Designing a nanobody against NsrR

The site on the HTH-type transcriptional repressor NsrR posed a problem of mixed chemistry. Leucine and phenylalanine side chains lay among acidic and basic ones, on helices and loops, so a binder had to cover nonpolar surface without leaving buried polar groups unpaired. All structures and outcomes here were computed, and none was checked by experiment.

Target sequence: MLSQKAKYALKALLYLASQEENHISRTIEIAEGANIPKKFLEQILLDLKRAHFVSSKQGKMGGYYLVKSKNEITLADIHRLFDGAIALLPCASLNFYERCIDCKTESECSLRQGLVLIRDETLKAMEGITVASLVHK

Starting nanobody: QVKLQESGGGLVQPGESLTLSCAVSVRIDILITMGWYRQAPGKQREMVASINFLGRAMYLDSVKGRFTVSRDNTKNTVKLQMNSLKPEDTAIYYCNALLNDRGTFDQYWGQGTQVTVSS

This is the structural model for those sequences.
């Protein structure tokens, strides 16, 4: 489901979302405040920046801050970013589809039809959970 | 493998406009970002404009308000509209795509297209 990388990314985003609007957070501050190993956090922050979720300022007063509103970042977005589509089998994937070699046709595969239903309900639930909704305040 | 092909470069006068286009060999809805970098002679390659899978665009400060990046999922293309071109915009422009390949963010590049704004 959620990878360790996606979990730490969510923890980092929750930390940044809980800060005052003008605060620029250094990597060590985020690591300590969100209880994330620093070695994982450095790559996660880079990936979040490359994906346009955070930005950074250079220099001794530098660090990271959110560029996308905490109300606009969903659990589904972070799952898609780090773990890809929500699917139990590749033939049920929205974003990384692979045909199941064990099915004669996809439209008649009852297993695929059931997994697509579960995927759709899971996606709907995850789209309803924002970073803002998870911040304690 | 992701393959990118740019088009639309050329020679123009200051103040004129150009539209760059990038055709992509995979569905662009699976990509994390798509965008444009440029490299002038003797300078490092720099990000010009990039748009992520949620539609958020980021721009180099010197091109904000003049350049617009957009994507067309049905045509599987990304475009860069460049208005009010200046001589300092002269560079080779590269299409770039970012993909998550099983936990690793991999970049893919086009061959580049020359944009020349006469001085």
């Amino acid at each position: 489901m959620l990878s360790q990388k996606a979990k730490y990314a969510l923890k980092a985003l929750l930390y940044l979302a809980s800060q005052e609007e003008n605060h620029i957070s250094r990597t060590i501050e985020i690591a300590e405040g969100a209880n994330i190993p620093k070695k994982f956090l450095e790559q996660i922050l880079l990936d979040l920046k490359r994906a346009h979720f955070v930005s950074s300022k250079q220099g001794k007063m530098g660090g990271y801050y959110l560029v996308k509103s905490k109300n606009e970042i969903t659990l589904a977005d972070i799952h898609r970013l780090f773990d890809g589509a929500i699917a139990l089998l590749p033939c049920a994937s929205l974003n990384f589809y692979e045909r199941c070699i064990d099915c004669k046709t996809e439209s008649e595969c009852s297993l695929r039809q059931g997994l697509v239903l579960i995927r759709d309900e899971t996606l709907k639930a995850m789209e309803g959970i924002t970073v803002a909704s998870l911040v304690h305040k | 493998q992701v393959k990118l092909q740019e088009s639309g470069g050329g020679l123009v006068q200051p103040g004129e406009s150009l539209t760059l286009s990038c055709a992509v060999s995979v569905r662009i809805d699976i990509l994390i970002t798509m965008g444009w970098y440029r490299q002038a002679p003797g300078k490092q390659r720099e990000m010009v404009a990039s748009i992520n899978f949620l539609g958020r665009a980021m721009y180099l400060d010197s091109v904000k308000g003049r350049f617009t990046v957009s994507r067309d999922n049905t045509k599987n293309t990304v475009k860069l509209q460049m208005n009010s071109l200046k001589p300092e915009d002269t560079a080779i422009y590269y299409c770039n795509a970012l993909l998550n390949d099983r936990g690793t963010f991999d970049q893919y590049w086009g061959q580049g297209t020359q944009v020349t704004v006469s001085s």

Numbering ran sequentially along each chain, not by an antibody scheme. Each replacement was made in the parent sequence, the best design up to that point, and was carried forward only if it improved on it.

Trial 1, F53W in CDR2, was flagged for a predicted loss of affinity. Binder F53 had rested against target F53, R80 and L81. Tryptophan kept these neighbours and reached target D77, but binder G103 lost its hydrogen bond to target K5, and binder F105 left target F82. The larger ring may have shifted the nanobody at the expense of CDR3.

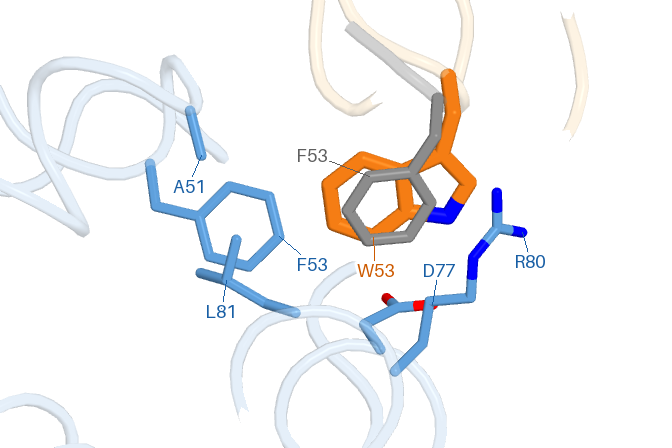
F53W beside target F53, D77, R80 and L81, with the old side chain gray, the new one orange and target residues blue. In every panel, a dashed line is a polar contact in that particular model; only those that persist from model to model count as bonds in the text.

Trial 2, F105L in CDR3, gave a poorer predicted binder than the parent sequence. Leucine still met target D47 and L81, but gave up the contact with target F82 and a backbone hydrogen bond to target R50. Binder F53 and G103 also lost contacts. A smaller aliphatic group apparently could not span the surface that the ring had covered.

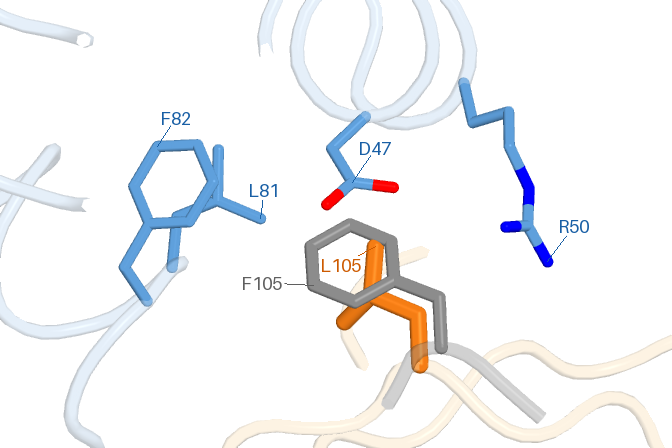
F105L with target D47, R50, L81 and F82.

Against the parent sequence, N100F in CDR3 lost heavily on predicted affinity in trial 3. The asparagine had hydrogen-bonded to the backbone of target L81 and F82, which a phenyl ring cannot do. That was a plausible cause, although the variant could not be placed reliably on the target.

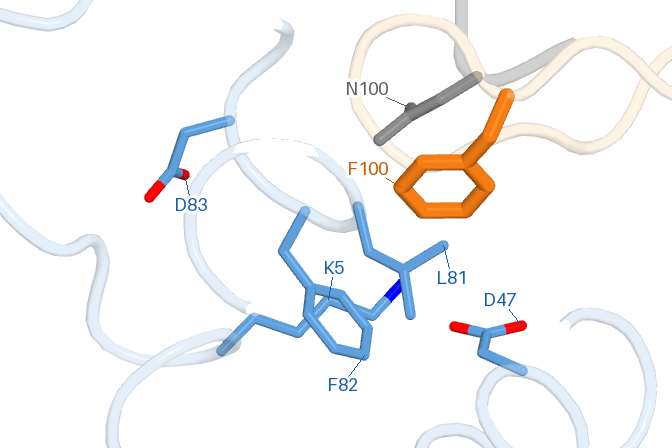
N100F with target K5, L81, F82 and D83.

In trial 4, the modelled outcome of F105K for engagement of the target was a large loss, and no dependable binding geometry emerged. Leucine had been less damaging here, which suggested that a charge beside target L81 and F82 cost more than any pairing with target D47 could repay.

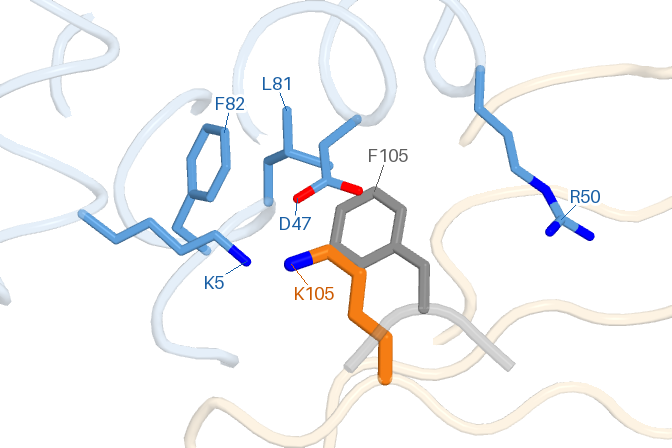
F105K with target D47, R50, L81 and F82.

Taken alone, N52G in CDR2, trial 5, was predicted to bind far less tightly than the parent sequence. Binder N52 had hydrogen-bonded to the backbone of target A51 and leaned on target H52. The variant's placement was uncertain, but glycine removed the side chain and may also have loosened the loop.

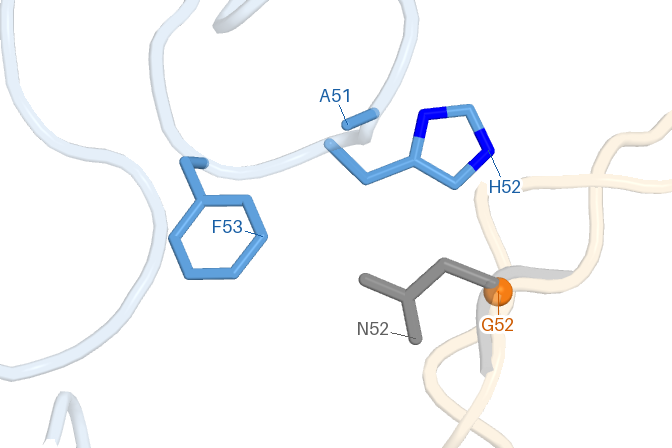
N52G laid onto the earlier design's pose, with target A51, H52 and F53.

Trial 6, R56S in CDR2, was flagged for a predicted gain in affinity. Arginine had lain against target V67 and hydrogen-bonded to its backbone. With serine, those contacts gave way to a backbone hydrogen bond with target H52, perhaps because the shorter residue let the loop settle against the histidine. R56S entered the parent sequence.

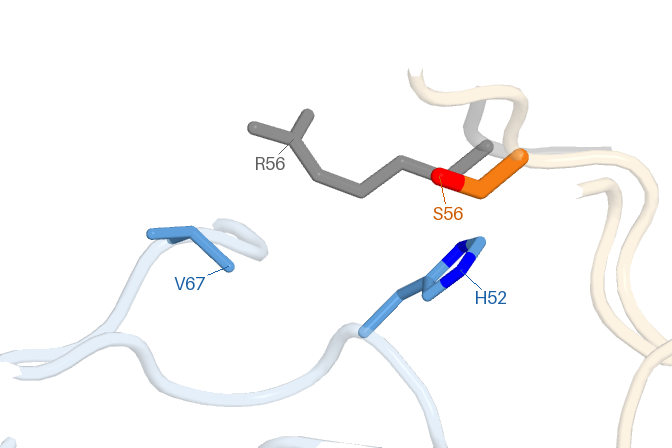
R56S with target H52 and V67.

Trial 7, I32L in CDR1, was expected to make a poorer binder than the parent sequence. Isoleucine had touched both target A51 and L81, whereas leucine reached only L81, and binder T33 came away from target H52. Since the two side chains are isomers, the position of the branch probably mattered.

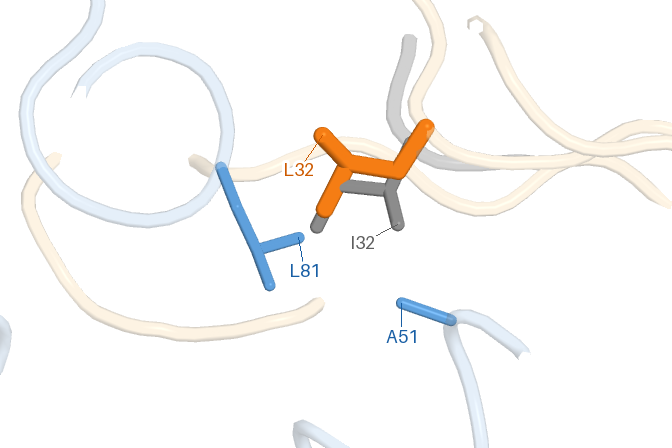
I32L with target A51 and L81.

Against the parent sequence, S50R in CDR2 lost by a wide margin on computed affinity in trial 8. The serine had hydrogen-bonded to target H52. No trustworthy complex was obtained with arginine, which may have been too long for the space and would have brought positive charge near target R50.

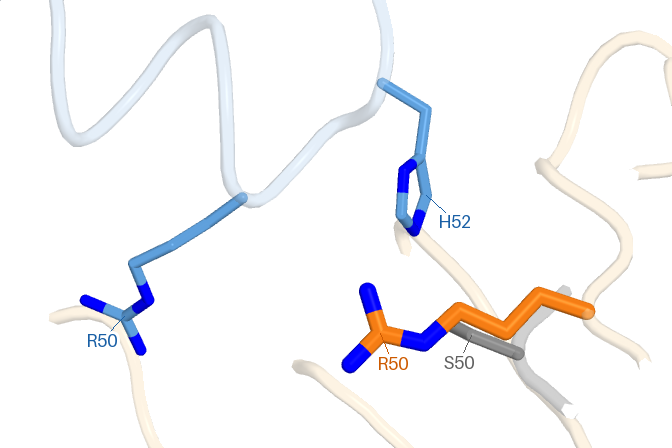
S50R with target R50 and H52.

In trial 9, the predicted outcome of I32T for binding was a large loss. Threonine held target A51 but not L81, and binder T33 again parted from target H52. Set beside the milder loss with leucine, this suggested that nonpolar cover of target L81 was the more valuable part of the isoleucine's role.

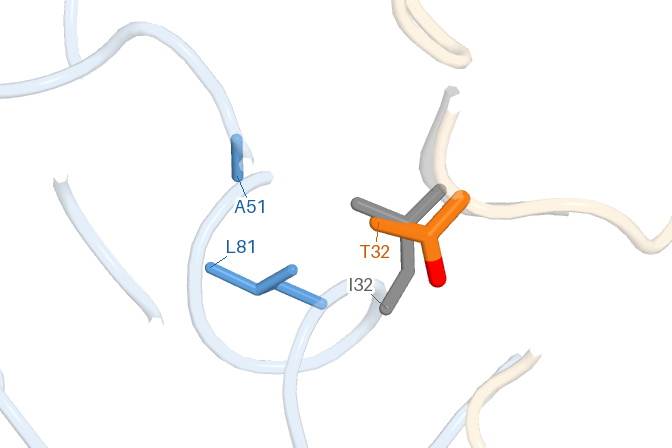
I32T with target A51 and L81.

On its own, L98A in CDR3, trial 10, was modelled as binding less tightly than the parent sequence. Leucine had lain against target R50, which alanine scarcely reached. Binder I32, T33 and F105 also lost contact with target A51, H52 and F82, respectively, so bulk here seemed to help seat the surrounding interface.

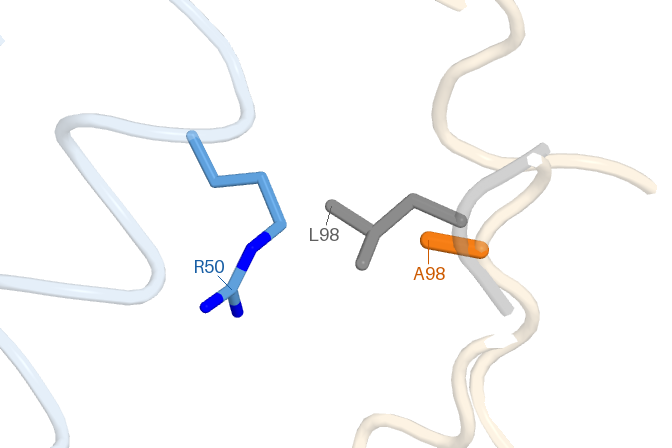
L98A with target R50.

Trial 11, Q107D in CDR3, was flagged for a gain in computed affinity. Glutamine had only grazed target R50, while aspartate formed a salt bridge with it. The complementary charge probably turned a marginal position into a useful one. Q107D joined R56S in the parent sequence.

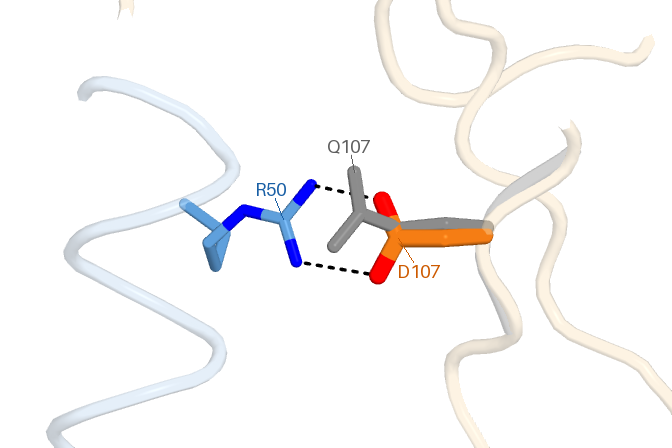
Q107D with target R50.

Trial 12, I30Q in CDR1, gave a binder predicted to be about on par with the parent sequence. In this background isoleucine only brushed target N95, and glutamine did the same, so little seemed to depend on which was present. Isoleucine was retained.

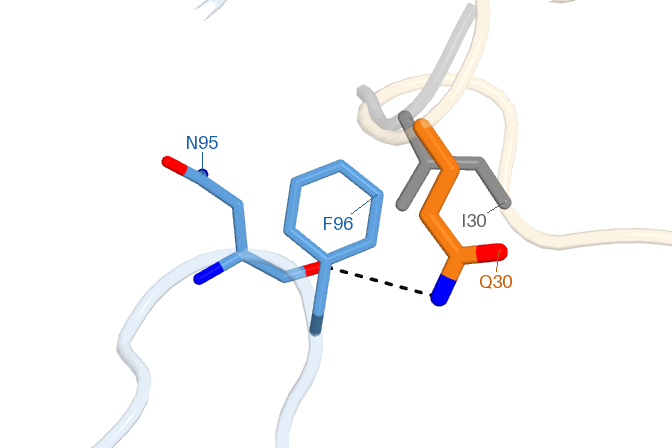
I30Q with target N95 and F96.

Against the parent sequence, F53K fell far behind on predicted affinity in trial 13, and its position on the target was unresolved. Lysine removed the ring that had met target F53, R80 and L81. It may also have been repelled by R80, despite the nearby target D77.

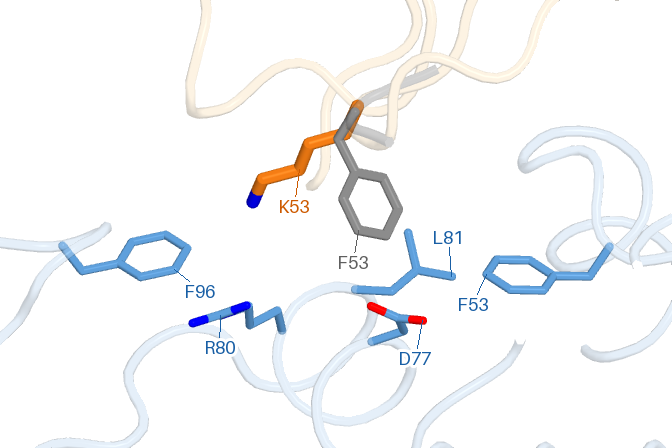
F53K with target F53, D77, R80 and L81.

In trial 14, the computed outcome of F53N for engagement of the target was a large loss, again without a reliable complex. Asparagine is neutral, so repulsion could not account for both polar variants. With tryptophan having done less harm, the missing aromatic surface was the likelier shared cause.

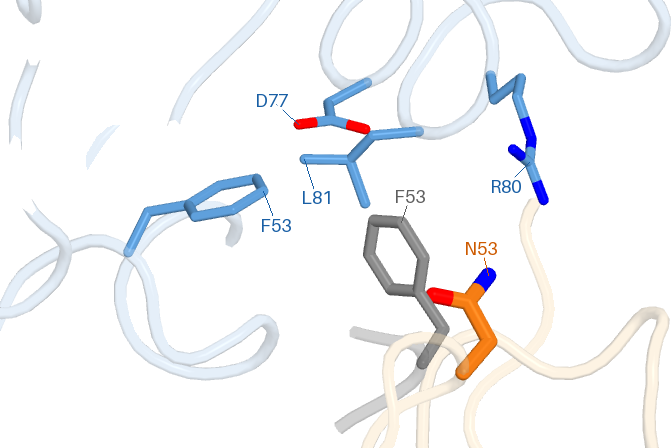
F53N with target F53, D77, R80 and L81.

As a single replacement, L98W in trial 15 was predicted to bind more tightly than the parent sequence. Where leucine had met only target R50, tryptophan spread across target D47, R50 and A51. Binder R27 regained a hydrogen bond to the backbone of target L94, and binder I30 and F53 settled against target N95 and D77, respectively. In exchange, binder I32 left target A51, binder F53 left target L81, and binder G103 lost its bond to target K5. The order of alanine, leucine and tryptophan suggested that broader coverage of this helix helped. L98W was kept.

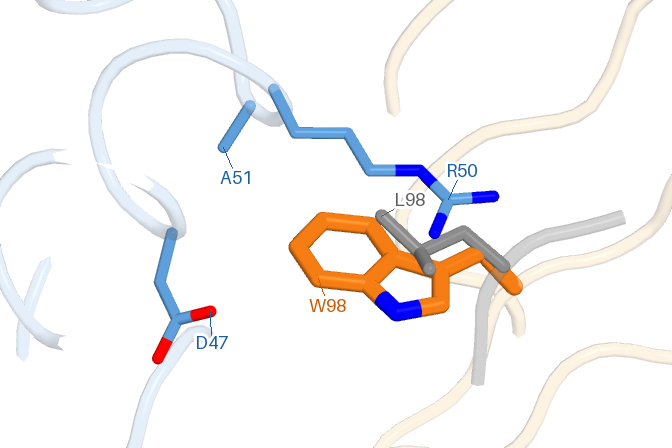
L98W with target D47, R50 and A51.

The best design overall was R56S/L98W/Q107D. It was predicted to be a far better binder than the starting nanobody, and its interface was modelled with confidence.

Final sequence: QVKLQESGGGLVQPGESLTLSCAVSVRIDILITMGWYRQAPGKQREMVASINFLGSAMYLDSVKGRFTVSRDNTKNTVKLQMNSLKPEDTAIYYCNAWLNDRGTFDDYWGQGTQVTVSS

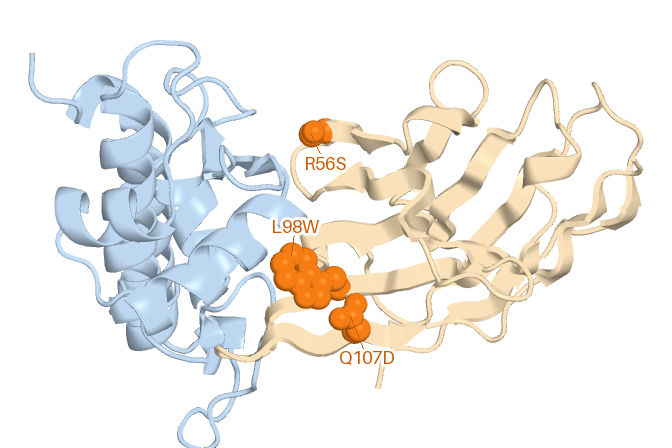
The final complex, with the target pale blue, the binder pale orange and the side chains that differ from the start as orange spheres.

Overall, the predictions favored nonpolar side chains of the right shape around target F53, L81 and F82: phenylalanine at binder positions 53 and 105, and isoleucine at 32. Target R50 was best served by a broad aromatic ring at binder 98 and an acid at 107. Around target H52, the preference was for compact polar residues, namely binder S50, N52 and S56, while binder N100 supplied hydrogen bonding to the target backbone. Binder position 30 tolerated glutamine.

The predictions argued against lysine at binder 53 or 105, small polar residues at 32 or 53, bulky substitutes for the hydrogen-bonding residues at 50 and 100, and trimming the side chain at 52 or 98. Even conservative replacements at 32, 53 and 105 lowered predicted affinity, so size and shape had to be matched position by position.